# Reading the interface between a minibinder and a DUF6714 family protein

The starting design is a 67-residue minibinder that lays its first helix, and the loop leading into it, against a DUF6714 family protein from Ralstonia solanacearum.

Target sequence: MEASFDMPAIDALSVAKEIRAAFGARCRPSRAIASSELTEDELAALDEIMALDWRETNASRWEKLADVVSWLSPEGFCYYLPGILISTLEEQCPNLIAACSVLFMLDRTPTIEMWDEFFLERWSRFTVGELEVIATWINWISEEGGAALDDVSLTRALLNIDLLMTLSKKDRG

Starting binder: MRIRDISRQEPFIPVFIAIVRYENGLGTADDVYDAIMRALRKAKNSGDEDSYEELLELLEELREELQ

In silico complex, binder last:
């Protein structure tokens, strides 16, 4: 007979709905110029993603174009992130490589002074509300398992989300 | 190759992606090699000596694993 999960299990579709609500106010970025050192093929891949609203992306797109995550401008990264998260939730693929690269960014020493400029410029742009749903998503990833990063890495990711929320609250205060 | 031991700095993101693809059977060891070589060039051009040295260590680990 089936055994229940420990309650309450995180409902993927509820989290996707929360993400759509939290990120819904973001404006599609103007042309987010990646580094001038991108090749023609890299620019074409970036253009494929930027031709889409984040709501139009899906797991198949992100699997093909996972490298684009690190080529987006800070504003572009924040705009397209919900597309990656929702793709994992709605298509039940917590191991999506684009999502693993997001977790890789977050899996760093939880000491603000050690964050590189790349990380700070992108992750400092999120609101507390956005960070809260990202944390919920990380907890869902942890429940599902199968991601490339282990539980220690997911715990460090959550610690860095907490630090980012603290920074966001200080900036308002 | 241990993903946990890889620096989480920006030059390593493409290397991480290539390694995950390789381990999942979706990419090749040559793809990992190419990602490391591109990251080495970027680290050298930016003067990021710590990343450059770590990338050289990853390259040696890859060579040892392919034996």
């Amino acid at each position: 007979m089936e055994a229940s999960f420990d309650m309450p299990a995180i409902d993927a579709l509820s989290v996707a709905k929360e993400i759509r609500a939290a990120f819904g106010a973001r404006c599609r970025p103007s042309r987010a110029i990646a580094s001038s050192e991108l090749t023609e093929d890299e620019l074409a891949a970036l253009d494929e993603i930027m031709a889409l609203d984040w709501r139009e992306t899906n797991a198949s797109r992100w699997e093909k174009l996972a490298d684009v995550v690190s080529w987006l401008s800070p504003e572009g990264f924040c705009y397209y992130l919900p597309g990656i998260l929702i793709s994992t939730l709605e298509e039940q693929c917590p191991n999506l490589i684009a999502a693993c690269s997001v977790l890789f960014m977050l899996d760093r020493t939880p000491t603000i002074e050690m964050w590189d400029e790349f990380f700070l410029e992108r992750w400092s742009r999120f609101t507390v509300g956005e960070l809260e749903v990202i944390a919920t998503w990380i907890n869902w990833i942890s429940e599902e398992g199968g991601a490339a990063l282990d539980d220690v890495s997911l715990t460090r990711a959550l610690l860095n989300i907490d630090l980012l929320m603290t920074l966001s609250k200080k900036d308002r205060g | 190759m241990r993903i946990r031991d890889i620096s989480r700095q920006e030059p390593f993101i493409p290397v991480f992606i290539a390694i995950v693809r390789y381990e999942n059977g979706l990419g090749t060891a040559d793809d990992v090699y190419d990602a490391i070589m591109r990251a080495l060039r970027k680290a050298k051009n930016s003067g990021d000596e710590d990343s450059y040295e770590e990338l050289l260590e990853l390259l040696e680990e890859l060579r040892e694993e392919l034996q």

The binder's Phe12, Ile13, Phe16, Ile17 and Val20 cover a largely hydrophobic target surface that includes Ile97, Cys100, Phe104, Met105 and Phe118. Around this patch, binder Arg4, Arg8 and Arg21 form salt bridges with target Asp150, Asp107 and Asp67, respectively. All structures and binding effects here are computed, and only experiments could confirm them.

## 1. p.Glu10Pro

The mutation p.Glu10Pro underperforms the starting design in silico. Binder Glu10, early in the first helix, rests against target Phe118 and makes a backbone hydrogen bond to target Asp116. Proline keeps the Phe118 contact but loses the bond. It has no amide hydrogen to donate, which may be part of the cost.

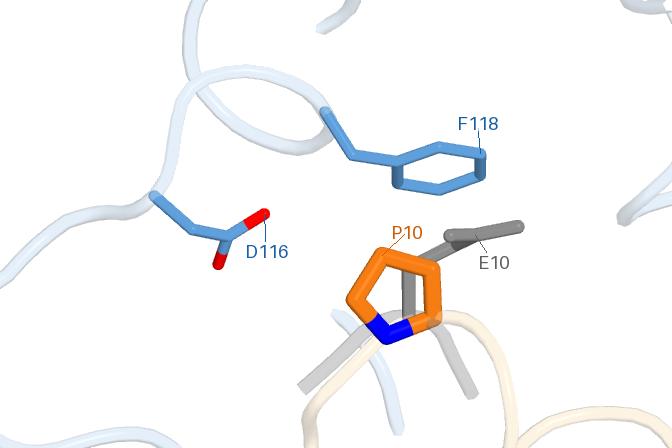
The site of p.Glu10Pro with target Asp116 and Phe118, showing the old side chain in gray, the new one in orange and target residues in blue. The close-ups each come from a single predicted structure, whose polar contacts are dashed; the text goes by what most predictions agree on, which may be fewer bonds.

## 2. p.Asn24Arg

With p.Asn24Arg, the design comes out far ahead in the prediction. Binder Asn24, toward the other end of the first helix, has no lasting contact with the target. The longer arginine reaches target Asn95, lies against it and hydrogen-bonds to its backbone, plausibly adding an anchor at the edge of the interface. This becomes the best design so far.

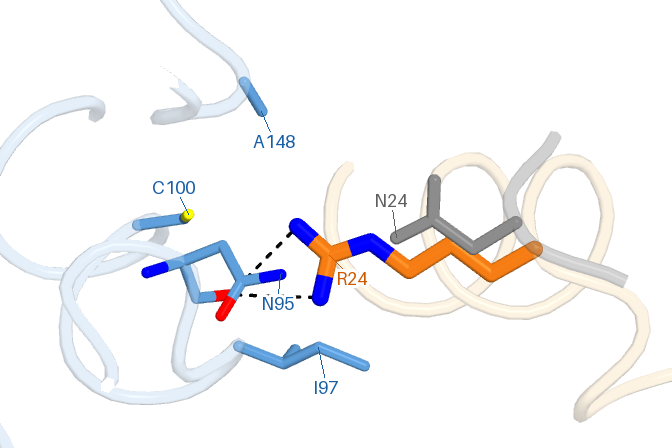
The p.Asn24Arg mutation near target Asn95, Ile97, Cys100 and Ala148.

## 3. p.Asp31Glu

The mutation p.Asp31Glu is predicted to be harmful and is dropped. Binder position 31 lies in the second helix, and neither acid engages the target consistently, so the contacts do not explain the result.

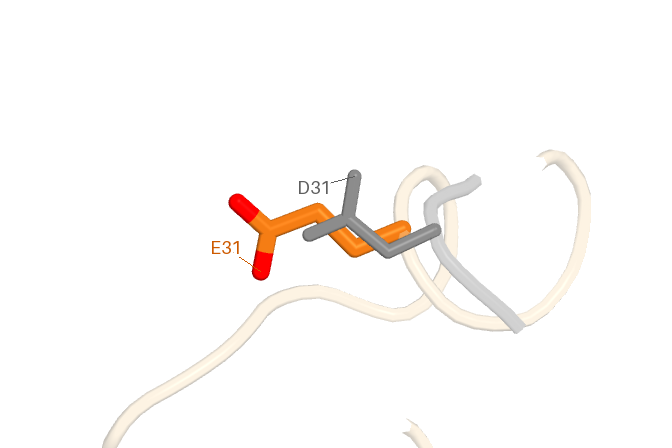
The p.Asp31Glu site, with no target residue close enough to draw.

## 4. p.Ile19Val

The design carrying p.Ile19Val comes out behind the best design so far in the prediction. Although this position is in the binder's first helix, neither side chain stays in touch with the target. Removing a methyl group might loosen the binder's own packing, but the interface offers no explanation.

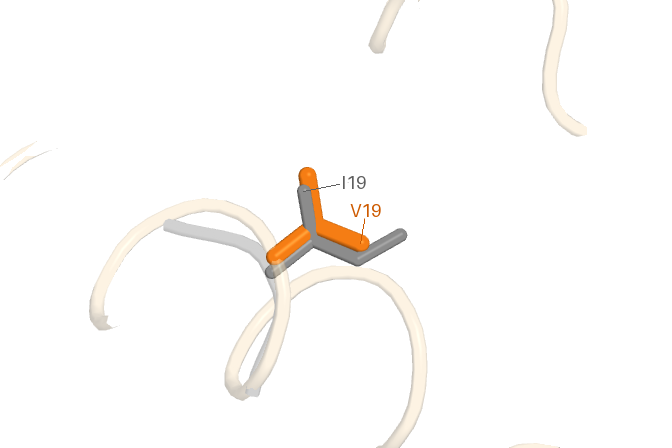
The p.Ile19Val site, with no target residue within drawing range.

## 5. p.Phe12Trp and p.Phe16His

Together, p.Phe12Trp and p.Phe16His underperform by a wide margin in silico. Binder Trp12 still meets target Phe104, as Phe12 does. His16, however, touches only Phe104, whereas Phe16 also reaches target Cys100, Ser101 and Leu149. The binder settles differently, and its Arg8 loses contact with Phe104 and its hydrogen bond to the target's Asp107 backbone. A polar ring seems poorly suited to this greasy patch, though the two effects cannot be separated here.

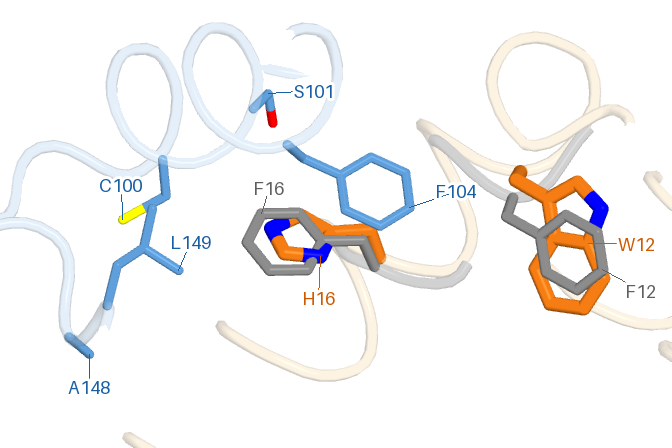
The p.Phe12Trp and p.Phe16His mutations beside target Cys100, Ser101, Phe104 and Leu149.

## 6. p.Phe16Ala

On its own, p.Phe16Ala is predicted to be very harmful. Of the target residues that the phenyl ring covers, alanine retains only Phe104. Binder Ile3 and Ile17 pick up contacts with Phe104, and Ile17 with Cys100 too, but binder Ile6 and Phe12 slip off Phe104 and Arg8 loses its bond to the Asp107 backbone. The large ring appears both to fill this surface and to keep its neighbors in register.

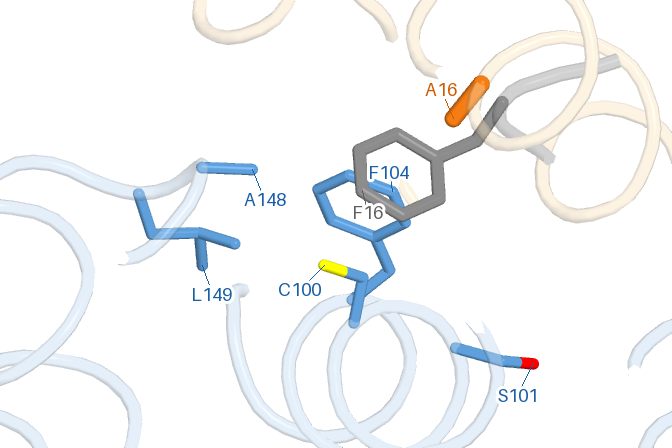
The p.Phe16Ala mutation facing target Cys100, Ser101, Phe104 and Leu149.

## 7. p.Glu10Tyr

In the prediction, p.Glu10Tyr leaves the design behind the best so far. Tyrosine preserves both the backbone bond to target Asp116 and the contact with Phe118, but binder Arg8 no longer lies against target Arg108, and binder Phe16 leaves target Leu149. Keeping the backbone bond is evidently not enough. Glutamate may be preferred to both replacements because a negative charge suits the start of a helix.

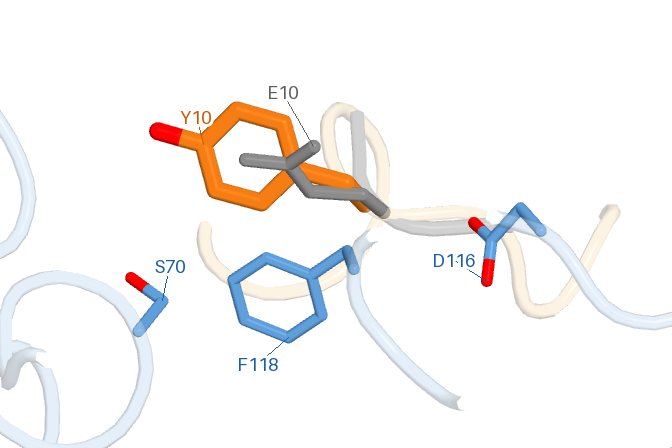
The p.Glu10Tyr mutation with target Ser70, Asp116 and Phe118.

## 8. p.Arg24Lys

The p.Arg24Lys design greatly underperforms in silico. Lysine keeps the hydrogen bond to the target's Asn95 backbone, gains a salt bridge with target Glu63, and leans on target Ile97 instead of Asn95. Those contacts look reasonable and hardly account for such a drop. Arginine's flat guanidinium group may fit against Asn95 in a way that neither lysine nor the original asparagine can, so the binder keeps Arg24.

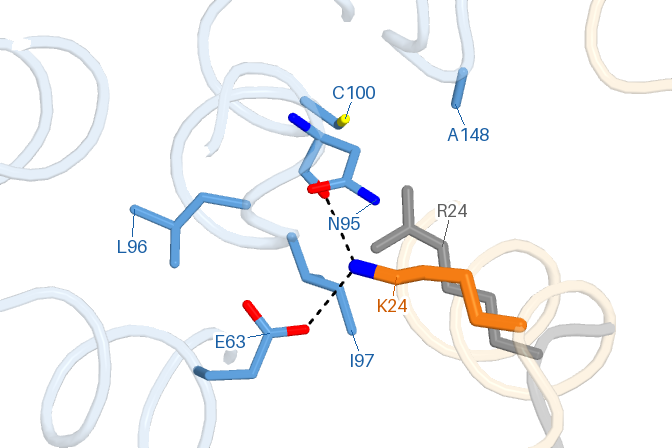
The p.Arg24Lys mutation among target Glu63, Asn95 and Ile97.

## 9. p.Val20Leu

The mutation p.Val20Leu is predicted to be harmless, with no gain either. Binder Val20 sits against target Ile97 and Ala148, and leucine extends this to Cys100. There seems to be room for a larger aliphatic group but little reward for it, and valine stays.

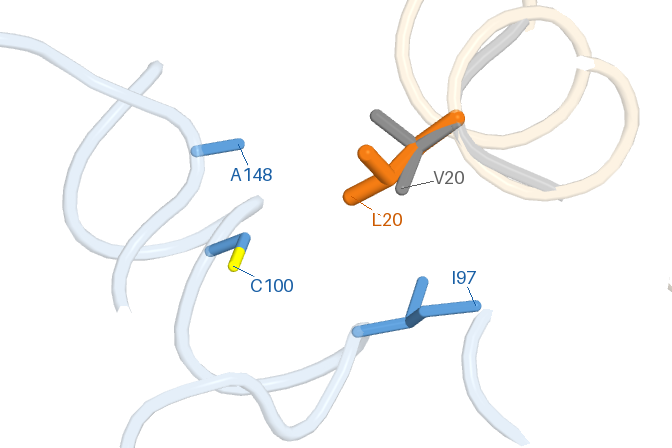
The p.Val20Leu mutation next to target Ile97, Cys100 and Ala148.

## 10. p.Ile13Leu and p.Leu26Gln

Combining p.Ile13Leu with p.Leu26Gln outperforms the best design so far in silico. Binder Leu13 keeps isoleucine's contacts with target Ser70, Phe104, Met105 and Phe118 and adds Ser101. In the loop after the first helix, Gln26 grazes target Glu63 as well as the Ile97 that Leu26 brushes.

Elsewhere, binder Pro14 meets target Ser70 and binder Arg24 forms a salt bridge with Glu63, while Phe16 loses target Leu149. A snugger fit at position 13 and a more polar rim at 26 are both plausible causes, and neither is tested alone. Both mutations are carried forward.

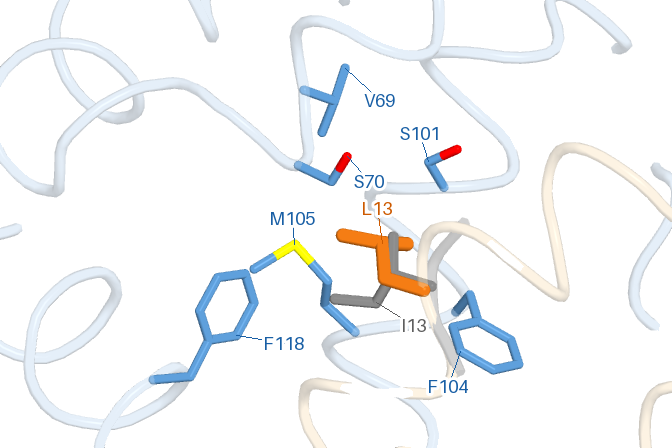
The p.Ile13Leu mutation surrounded by target Ser70, Ser101, Phe104, Met105 and Phe118.

## 11. p.Arg4Asn and p.Val20Leu

The pair p.Arg4Asn and p.Val20Leu comes out level with the new best design in the prediction. In the binder's opening loop, Asn4 exchanges the salt bridge with target Asp150 for contact with Leu149, which binder Phe16 also regains. Leu20 reaches target Cys100 and Ala148, while valine now touches only Ile97. The changes may offset each other or simply matter little, and neither is kept.

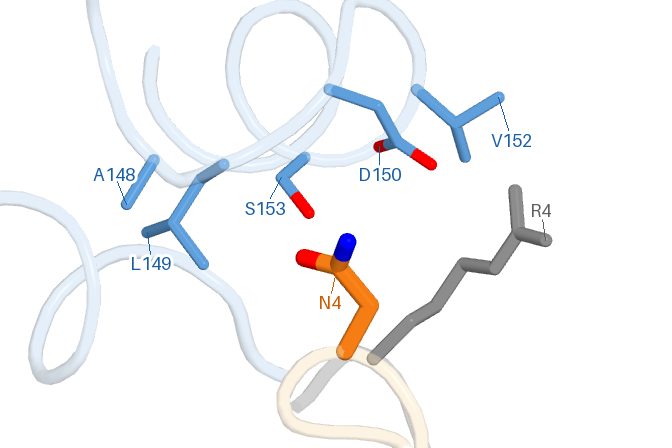
The p.Arg4Asn mutation near target Leu149, Asp150 and Ser153.

## 12. p.Ile3Val and p.Phe12Asn

Making p.Ile3Val and p.Phe12Asn together is predicted to be highly harmful. Binder Ile3 has no persistent partner on the target, and valine only skims Ala148. At position 12, ring contact with target Phe104 dwindles to a light touch. Binder Arg8 also loses its bond to the target's Asp107 backbone and its packing against Arg108, and binder Gln9 leaves target Asp116. Losing the aromatic ring is the likelier cause, though this design cannot establish that.

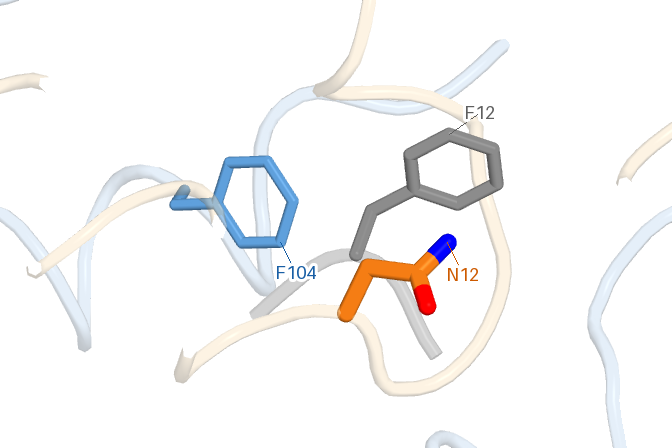
The p.Phe12Asn mutation opposite target Phe104.

## 13. p.Arg8Pro

The p.Arg8Pro design falls behind in the prediction. Binder Arg8, in the opening loop, holds target Asp107 through a salt bridge and a hydrogen bond to its backbone. Proline gives up Asp107 but retains target Phe104 and Arg108, including the backbone bond to Arg108. Binder Leu13 gains target Val69, and the like-charge approach to target Arg156 disappears, but these apparently do not repay the loss.

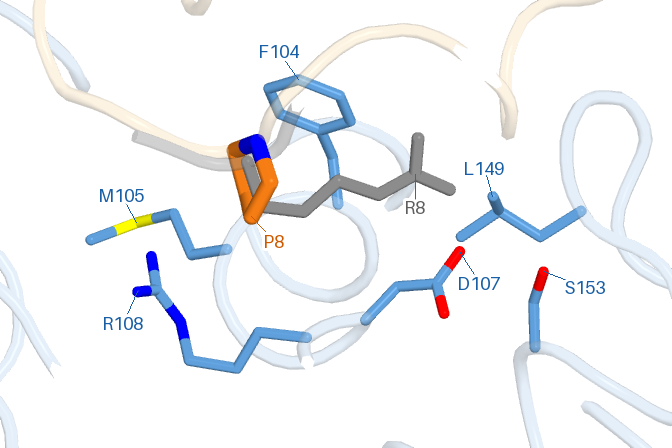
The p.Arg8Pro mutation with target Phe104, Asp107 and Arg108.

## 14. p.Gln9Thr

With p.Gln9Thr, the design underperforms in silico. In the best design so far, binder Gln9 hydrogen-bonds to target Arg108 and rests against Asp116. Threonine makes only glancing contact with these and Phe104, probably because it is too short to span the gap. Binder Phe16 recovers target Leu149, while Pro14 loses target Ser70.

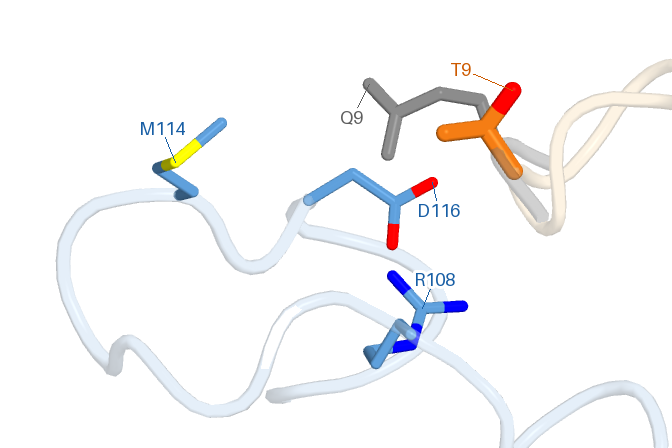
The p.Gln9Thr mutation near target Arg108, Met114 and Asp116.

## 15. p.Arg4Asn

Taken alone, p.Arg4Asn is predicted to be harmless, bringing no real change. The salt bridge to target Asp150 gives way to faint contacts with Leu149, Asp150 and Ser153, and binder Phe16 again reaches Leu149. This suggests that the peripheral ion pair is dispensable, as exposed ones often are. With nothing gained, Arg4 stays.

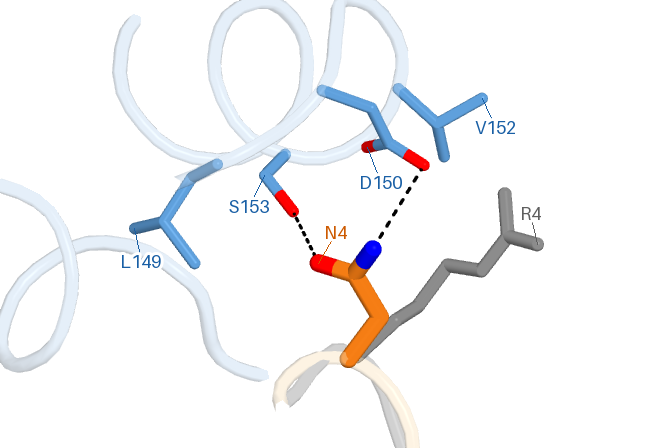
The p.Arg4Asn mutation alongside target Leu149, Asp150, Val152 and Ser153.

## 16. p.Arg8Pro and p.Phe12Asn

The combination of p.Arg8Pro and p.Phe12Asn comes out far behind in the prediction. Binder Pro8 again abandons target Asp107, here touching Phe104, Met105 and Arg108. Asn12 still meets Phe104, but binder Gln9 and Glu10 both lose their hold on target Asp116. The drop is larger than with p.Arg8Pro alone, which points to a separate cost for replacing Phe12 with a small polar residue.

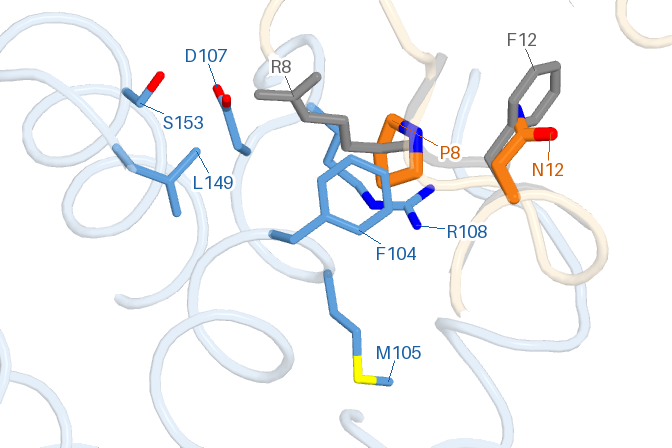
The p.Arg8Pro and p.Phe12Asn mutations with target Phe104, Met105, Asp107 and Arg108.

## 17. p.Arg8Asn and p.Phe16Val

A design with p.Arg8Asn and p.Phe16Val underperforms badly in silico. Binder Asn8 hydrogen-bonds to the backbone of target Phe104 and Asp107 but cannot form the salt bridge. Val16 keeps Phe104 while losing target Cys100 and Ser101. Binder Arg21 gains contacts with target Glu63 and Ile97, but Glu10, Phe12 and Leu13 lose theirs with target Asp116, Phe104 and Ser101, respectively. The result fits earlier losses at both positions, without showing which matters more.

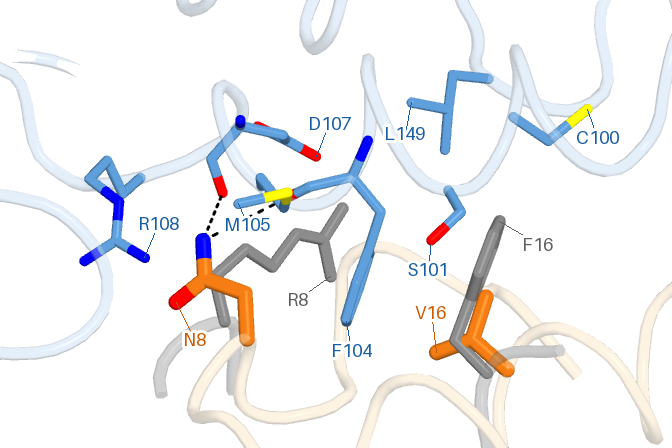
The p.Arg8Asn and p.Phe16Val mutations beside target Cys100, Ser101, Phe104, Asp107 and Arg108.

## What this target wants from a binder

The best overall is design 10, carrying p.Ile13Leu, p.Asn24Arg and p.Leu26Gln. It comes out far ahead of the start in the prediction, with a confidently modelled interface.

Final binder: MRIRDISRQEPFLPVFIAIVRYERGQGTADDVYDAIMRALRKAKNSGDEDSYEELLELLEELREELQ

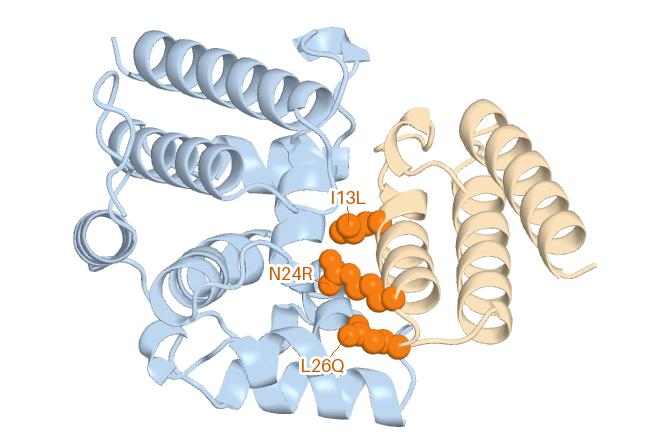
The whole final complex, with the target in pale blue, the binder in pale orange and the side chains that differ from the start as orange spheres.

The predictions favor a hydrophobic helix face centered on target Phe104. Binder position 16 needs a large nonpolar ring that also covers target Cys100 and Ser101, and phenylalanine appears preferable at 12. Leucine fits at 13, though its advantage is seen only together with Gln26. Position 20 accepts valine or leucine against target Ile97.

At the edges, the predictions favor long polar side chains on the binder: Arg24 reaching target Asn95 and Glu63, Arg8 pairing with Asp107, and Gln9 reaching Arg108. Glu10 is worth keeping, while Arg4 is negotiable. Ile17 and Arg21 contact the target but remain untested.

The changes to avoid, on these predictions, are small or polar residues at binder positions 12 and 16, lysine at 24, shorter side chains at 8 and 9, and proline or tyrosine at 10. Even conservative swaps away from the interface, as at 19 and 31, can carry a predicted cost.